The target is a ferritin/DPS domain-containing protein from Piscirickettsiaceae.

Target sequence: MSVINQLKTIQADAHAYYLQLHQIHWLVQGTRFKAMHEMTEGYYERMSELYDDAAERLLQKGALPLLNLDELKAASTLPALTETRFDEKAVLAYVESMLAHWIKAFKALAEAAEAEDDRVTTAIADEQMEVLEKDDWMLKATKGEAVYK

Starting nanobody, numbered sequentially along the chain: QVQLVESGGGLVQPGGSLRLSCAASGFTLSDYGVGWFRQDPGKEREFVAALGGGDGDTAYADSVKGRFTISRDNAKNTLYLQMNNPKPEDTAVYYCARTFNSDVTESRSLYPYWGQGTQVTVSS

Structure prediction before any mutation:
């Protein structure tokens, strides 16, 4: 898949995650409500930034980004999040799945960008992977999982 | 409400075949990453096979590669595991499971939804 097509998918998925993280942000319940409410807010703010960054990189490469809800829906790989109640365990599992999704997406983007000699997109993907590895560490620590040998 | 119901388990002879079914309701099966896991008593559930949403990639545990095939029937909203040439070590309770997204994953922790399981016994 081309760098252009992968950037469109990334733009659409960032938009879809922005919406889904808001859904969780509103509907989480339990003794850890405030922590989960704030965590999902931090992540949807990052999805808003990524949505814009992906669209702007498309323009820098001479392609139109996705411009409307029909196009965003069609390009997104994310199915609907239909749940109306979330506890801490569900929020943490959802965030873990999102991090795994993004790690896979940015690895693929980096590979395609290298194949096209697109050093700038490679650098963007590498920077995202750096942030995502930090997120993974923070999430494992939050879950109480071993983060060192 | 998301529901996954396994069926088709039972006794099978080594070298035979058996097909497990997982009827999904409350969601469109083809939109999500789905998988099969299995469990021996007192052990953690172990990965068997996964299928991604859409045109989806597949993944298989090394122990079943070449013998088991994951598939789905979108019209019936049903996931399958075709078990060819089963061995006594394939005896387990088999579970189907669904992710939050369309990704293929072997990681048990990324599956929030599970069926009740179906027993498969491979005679020795």
């Amino acid at each position: 898949m081309s760098v252009i097509n992968q950037l469109k998918t990334i733009q659409a998925d960032a938009h879809a995650y922005y919406l889904q993280l808001h859904q969780i942000h509103w509907l989480v319940q339990g003794t850890r409500f405030k922590a989960m409410h704030e965590m999902t807010e931090g992540y949807y703010e990052r999805m808003s930034e990524l949505y814009d960054d992906a669209a702007e990189r498309l323009l820098q490469k001479g392609a139109l980004p996705l411009l409307n809800l029909d196009e965003l829906k069609a390009a997104s790989t994310l199915p609907a999040l239909t749940e109306t109640r979330f506890d801490e365990k569900a929020v943490l599992a959802y965030v873990e799945s999102m991090l795994a999704h993004w790690i896979k997406a940015f690895k693929a983007l980096a590979e395609a960008a290298e194949a096209e000699d697109d050093r700038v997109t490679t650098a963007i993907a590498d920077e995202q992977m750096e942030v995502l590895e930090k997120d993974d560490w923070m999430l494992k620590a939050t879950k109480g999982e071993a983060v060192y040998k | 409400q998301v529901q996954l119901v396994e069926s088709g388990g039972g006794l099978v002879q080594p070298g035979g075949s058996l097909r497990l079914s997982c009827a999904a309701s409350g969601f469109t099966l083809s939109d999500y990453g789905v998988g099969w896991f299995r469990q021996d008593p007192g052990k953690e559930r172990e990965f068997v096979a996964a299928l991604g949403g859409g045109d989806g990639d597949t993944a298989y545990a090394d122990s079943v590669k070449g013998r088991f095939t994951i598939s789905r029937d979108n019209a019936k909203n049903t996931l399958y595991l075709q078990m060819n040439n089963p061995k006594p070590e394939d005896t387990a309770v088999y579970y189907c499971a669904r992710t939050f997204n369309s990704d293929v994953t072997e990681s048990r922790s990324l599956y929030p939804y599970w069926g009740q399981g179906t027993q498969v016994t491979v005679s020795s």

All structures and binding effects described here are computed predictions, not measurements.

## Mutant 1

The nanobody's Tyr32 to Phe, Phe100 to Trp and Asp103 to Leu together make predicted binding much weaker. Trp100 reaches more of the target, but Phe32 and Leu103 cannot keep the hydrogen bonds to target Ala80 and His101. Bonds to target Tyr17 and Thr77 also vanish, suggesting that the bulky indole displaces the binder's CDR3 loop. The starting design remains the incumbent, the best so far.

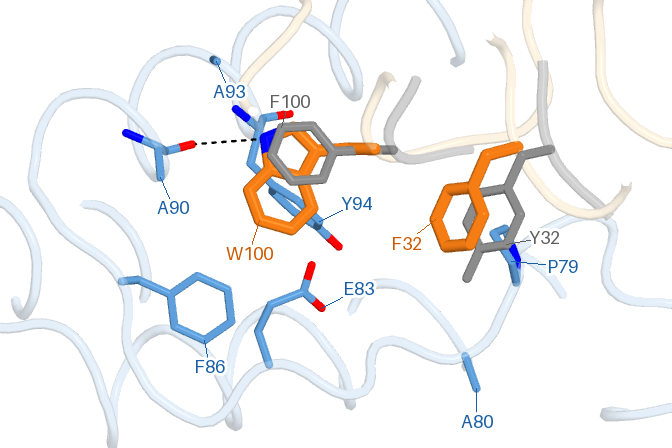
Phe100 to Trp and Tyr32 to Phe near target Pro79 and Tyr94, with old side chains gray, new ones orange and target residues blue. These views use one predicted model apiece and draw its polar contacts as dashes; the text goes by what most predictions agree on, which may be fewer bonds.

## Mutant 2

Gly26 to Tyr with Ser102 to Arg is predicted to be damaging. Tyr26 only grazes target Thr82, and Arg102 retains serine's hydrogen bond to the target's Thr77 backbone. Lost bonds to target Tyr17 and His101 may outweigh the packing gained elsewhere.

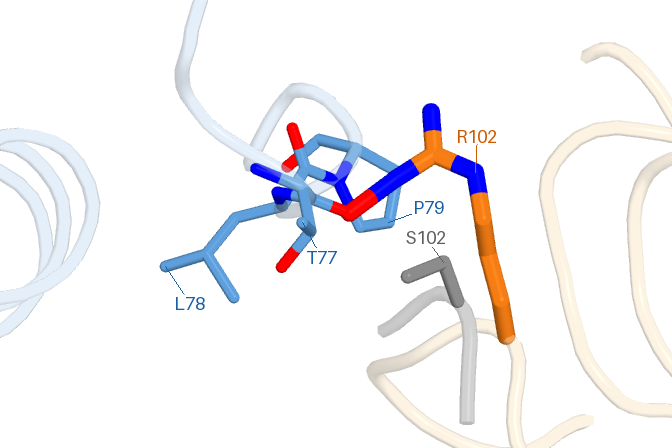
Ser102 to Arg beside target Thr77, Leu78 and Pro79.

## Mutant 3

With Gly26 to Tyr and Tyr32 to Phe, both in CDR1, predicted binding is stronger. Phe32 gives up a hydrogen bond to the target's Ala80 backbone but now lies against Leu81 as well as Pro79, a nonpolar patch suited to a plain aromatic ring. The Tyr26 backbone bonds to target Thr82, and binder Phe100 gains contact with target Phe86 and Ala90. These gains seem to offset hydrogen bonds lost along CDR3, and this mutant becomes the incumbent.

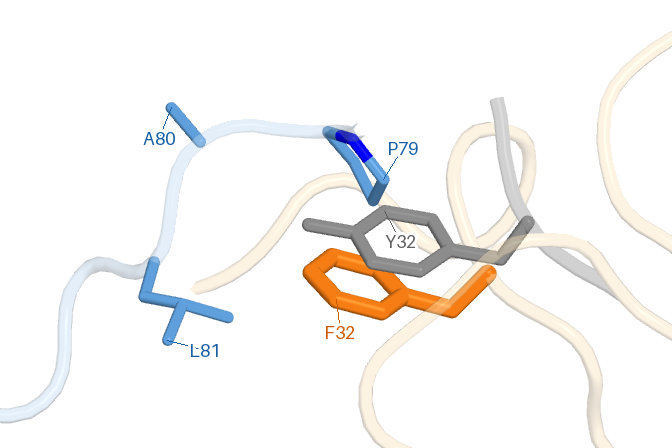
Tyr32 to Phe beside target Pro79, Ala80 and Leu81.

## Mutant 4

Combining Phe27 to Thr, Asp31 to Trp and Leu110 to Tyr weakens predicted binding. Tyr110 extends to target Ala100, while Trp31 finds only target Pro79, as aspartate did. Binder Tyr26 loses its bond to target Thr82, perhaps because the Phe27 ring helped to shape CDR1.

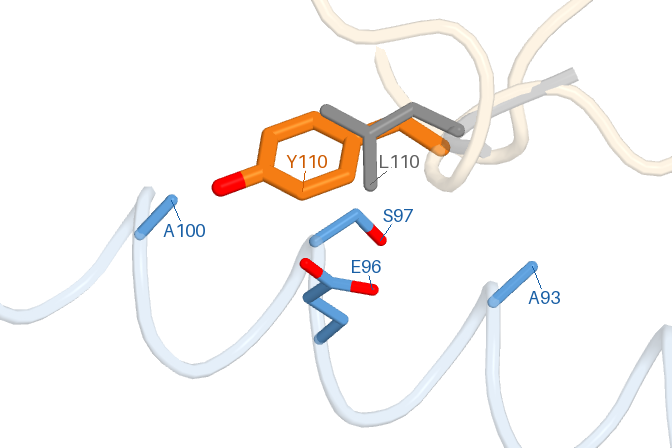
Leu110 to Tyr near target Glu96, Ser97 and Ala100.

## Mutant 5

Phe32 to Tyr with Asn101 to Arg is predicted to be very damaging. Arg101 engages target Ser97 and His101, where asparagine made only glancing contacts. In CDR1, however, Tyr32 trades target Leu81 for the Ala80 hydrogen bond, while binder Tyr26 and Asp31 lose their hold on the target, which may explain the decline.

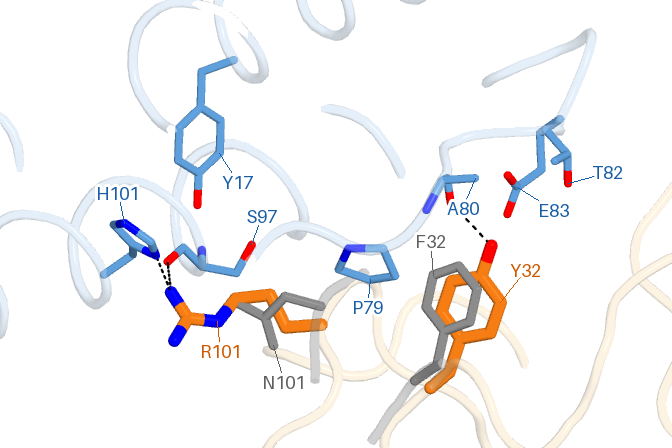
Asn101 to Arg and Phe32 to Tyr near target Pro79, Ala80, Ser97 and His101.

## Mutant 6

Ser102 to Arg and Asp103 to Glu are predicted to be advantageous together. Arg102 bonds to the target's Thr77 backbone and rests against Pro79, both of which serine merely brushed in the incumbent. Glu103, one methylene longer than aspartate, reaches target Lys104 to form a salt bridge. Longer reach plausibly helps at both positions, and both mutations are carried forward.

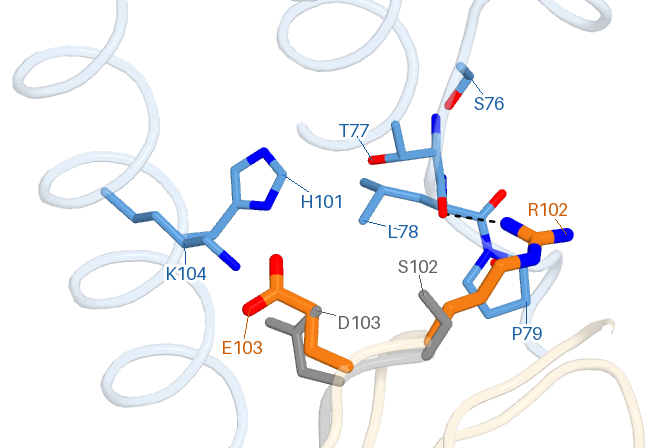
Ser102 to Arg and Asp103 to Glu near target Thr77, Pro79 and Lys104.

## Mutant 7

After Phe32 to Tyr, Arg98 to Asp and Phe100 to Tyr, predicted binding is far weaker. The complex cannot be modelled reliably, so the new contacts are unknown. In the incumbent, Arg98 forms a salt bridge with target Glu83, which aspartate would probably repel, and both phenylalanines occupy largely nonpolar sites that may resist a hydroxyl.

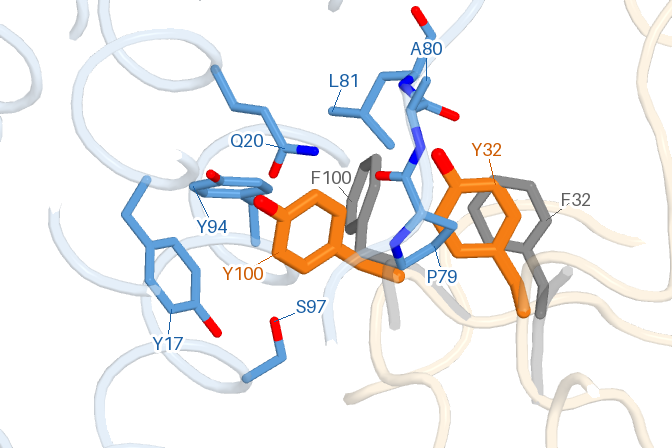
Phe100 to Tyr and Phe32 to Tyr, overlaid on the incumbent's pose, near target Pro79, Leu81 and Tyr94.

## Mutant 8

Phe100 to Ile with Pro112 to Met sharply weakens predicted binding. Phe100 nestles among target Leu81, Phe86, Ala90, Ala93 and Tyr94, whereas the shorter, branched isoleucine meets only Tyr94 and Ser97. Met112 exchanges target Ala90 for Tyr94, apparently without making up for the missing ring.

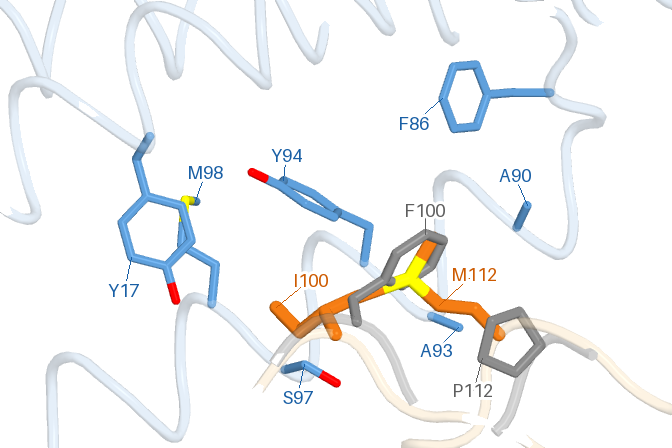
Phe100 to Ile and Pro112 to Met among target Phe86, Ala90, Ala93 and Tyr94.

## Mutant 9

The set of Phe27 to His, Asn101 to Gln and Tyr113 to Trp is predicted to be damaging. His27 adds hydrogen bonds to target Thr82 and Glu83, and Gln101 bonds to target Ser97. Yet Trp113 loses tyrosine's bond to Glu83, and the links from binder Tyr26 and Glu103 disappear. The new polar contacts seem not to repay those losses.

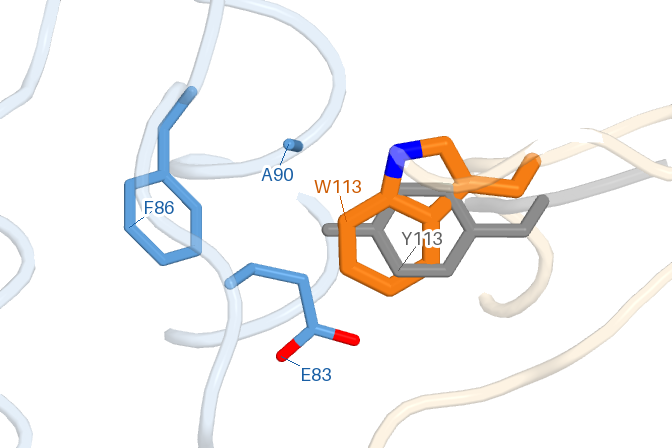
Tyr113 to Trp near target Glu83, Phe86 and Ala90.

## Mutant 10

Gly54 to Thr, Asn101 to Gln and Arg108 to Leu give stronger predicted binding. The longer amide of Gln101 hydrogen-bonds to target Ser97, which asparagine hardly reached, and binder Gln1 settles against target Arg85. Positions 54 and 108 make no lasting target contact before or after, so contacts cannot explain any share they have in the gain. All three mutations enter the incumbent.

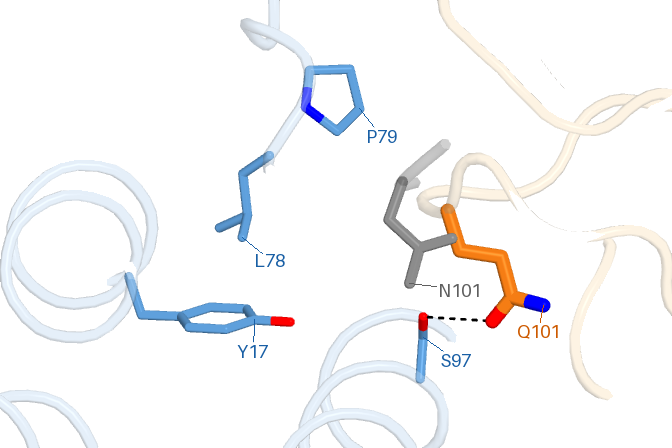
Asn101 to Gln near target Tyr17, Leu78, Pro79 and Ser97.

## Mutant 11

Pairing Arg98 to Ala with Phe100 to Trp is predicted to be severely damaging, and no dependable binding geometry emerges. Alanine cannot form the salt bridge to target Glu83, and tryptophan may crowd the site that phenylalanine filled. Either or both could be responsible.

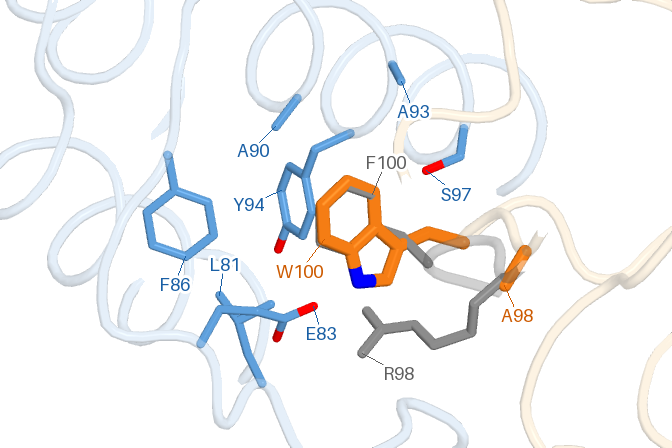
Phe100 to Trp and Arg98 to Ala with target Glu83, Phe86 and Tyr94.

## Mutant 12

With Ser109 to Phe and Tyr113 to Asp, predicted binding is much weaker. Asp113 puts a negative charge beside target Glu83, probably turning tyrosine's hydrogen bond and ring contact into repulsion. Phe109 touches target Glu145 and bonds through its backbone to Lys143, but forfeits serine's bond to target Glu96.

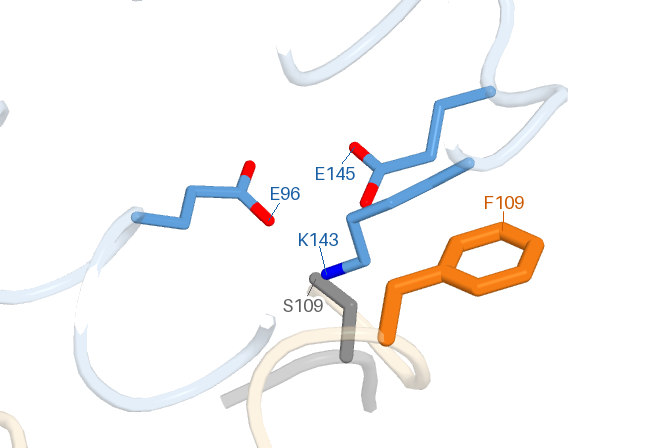
Ser109 to Phe near target Glu96, Lys143 and Glu145.

## Mutant 13

Phe32 to His and Ser109 to Asn greatly weaken predicted binding. The smaller, more polar histidine keeps contact with target Pro79 but loses Leu81. Asn109 bonds to target Glu145 instead of Glu96, which may be a poor exchange even though the partners are chemically alike.

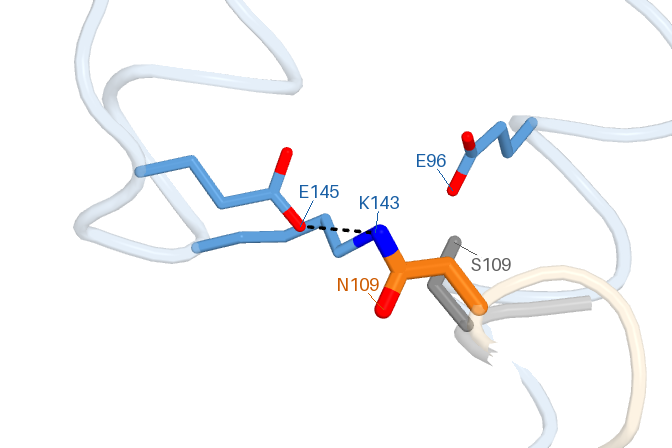
Ser109 to Asn near target Glu96, Lys143 and Glu145.

## Mutant 14

Phe32 to Tyr with Arg102 to Gly is predicted to be highly damaging. Tyr32 again swaps packing against target Leu81 for a bond to Ala80. Gly102 loses the bond to target Thr77 and most of the contact with Pro79, and its flexibility may also loosen CDR3.

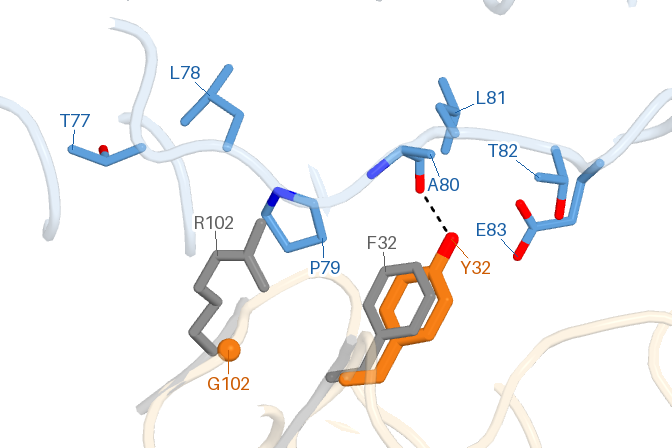
Phe32 to Tyr and Arg102 to Gly along the target loop from Thr77 to Glu83.

## Mutant 15

Changing Tyr26 to Asn and Phe32 to Tyr leaves predicted binding weaker. Asn26 only skims target Thr82, without the earlier backbone hydrogen bond. Tyr32 regains target Ala80 at the expense of Leu81, again suggesting that nonpolar packing is worth more here than the hydroxyl's bond.

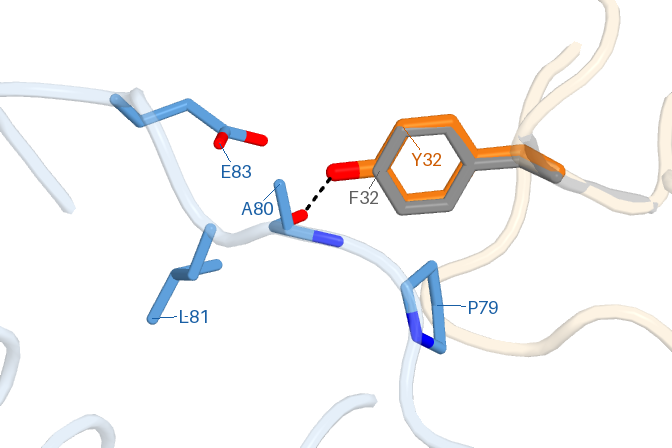
Phe32 to Tyr near target Pro79, Ala80 and Leu81.

## Mutant 16

Arg102 to Gly with Leu108 to Ile is predicted to be damaging. Gly102 lets go of target Thr77 and Pro79, although binder Gln101 gains a bond to target Tyr17. Neither side chain at 108 engages the target, so removing the arginine is the likelier cause.

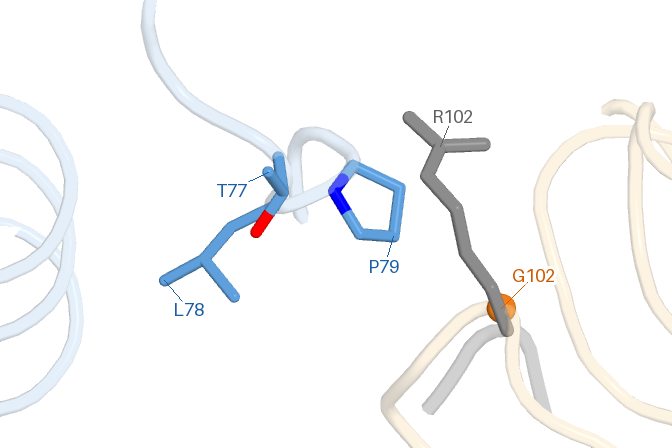
Arg102 to Gly beside target Thr77, Leu78 and Pro79.

## Mutant 17

Ser109 to Trp and Leu110 to Val make predicted binding far weaker. Trp109 leans on target Glu145 in place of serine's bond to Glu96, and the shorter Val110 no longer reaches target Ser97. Both mutations appear to loosen the grip on this target helix.

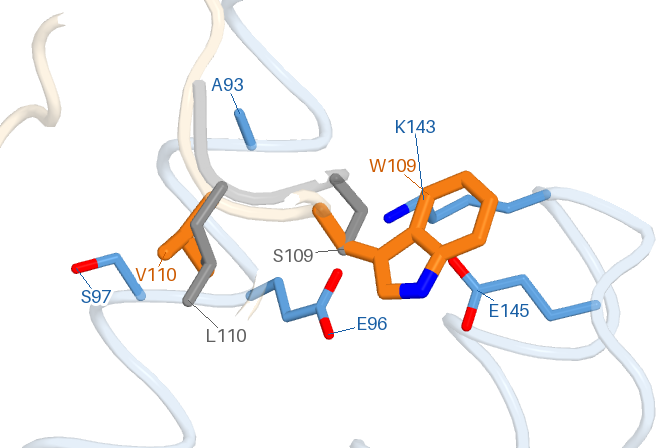
Ser109 to Trp and Leu110 to Val near target Glu96, Ser97 and Glu145.

## Mutant 18

Tyr26 to Thr, Phe100 to Met and Arg102 to Gln are predicted to be tolerated, with essentially no change. Thr26 keeps the backbone bond to target Thr82, and Gln102 reproduces arginine's contacts without its charge. Flexible, nonpolar Met100 retains phenylalanine's target partners except Ala90. This close mimicry probably explains the tie, and the incumbent stays.

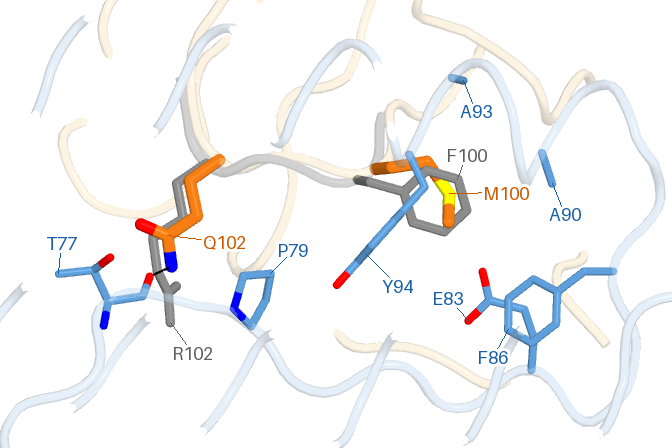
Phe100 to Met and Arg102 to Gln near target Thr77, Pro79, Phe86 and Tyr94.

## What the predictions favor

The best design is mutant 10, with much stronger predicted binding than the start. It carries Gly26 to Tyr, Tyr32 to Phe, Gly54 to Thr, Asn101 to Gln, Ser102 to Arg, Asp103 to Glu and Arg108 to Leu.

Final sequence: QVQLVESGGGLVQPGGSLRLSCAASYFTLSDFGVGWFRQDPGKEREFVAALGGTDGDTAYADSVKGRFTISRDNAKNTLYLQMNNPKPEDTAVYYCARTFQREVTESLSLYPYWGQGTQVTVSS

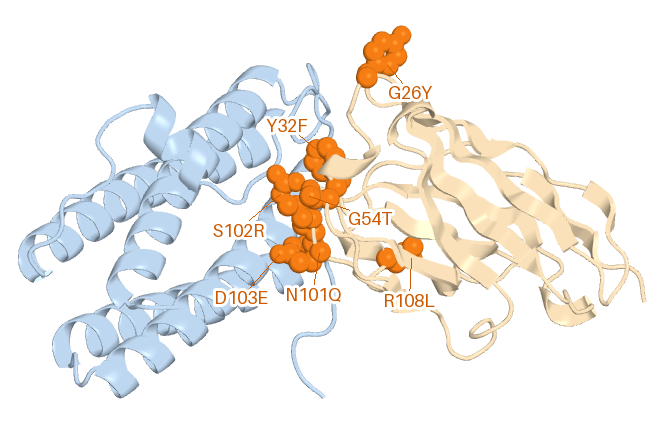
The final complex, with the target pale blue, the binder pale orange and side chains that differ from the start as orange spheres.

Because the mutations come in groups, preferences at single positions are inferences. The predictions favor a nonpolar center, with binder Phe32 against target Pro79 and Leu81, and phenylalanine or perhaps methionine at 100 among target Leu81, Phe86, Ala93 and Tyr94. Beside it, target Glu83 is best met by the binder's positive Arg98 and hydrogen-bonding Tyr113.

Along the target helix at Glu96 and Ser97, the favored binder residues are a small polar Ser109, a hydrophobic Leu110 and a far-reaching Gln101. Binder position 102 suits a long side chain, charged or not, against target Thr77 and Pro79, while position 26 bonds to target Thr82 through its backbone. The role of binder Glu103 is less certain, since its salt bridge is not among the final model's steady contacts.

The predictions argue against acidic residues near target Glu83 and, in the binder, against losing Arg98 or placing polar rings at 32, isoleucine or larger aromatics at 100, glycine at 102, or bigger side chains at 109.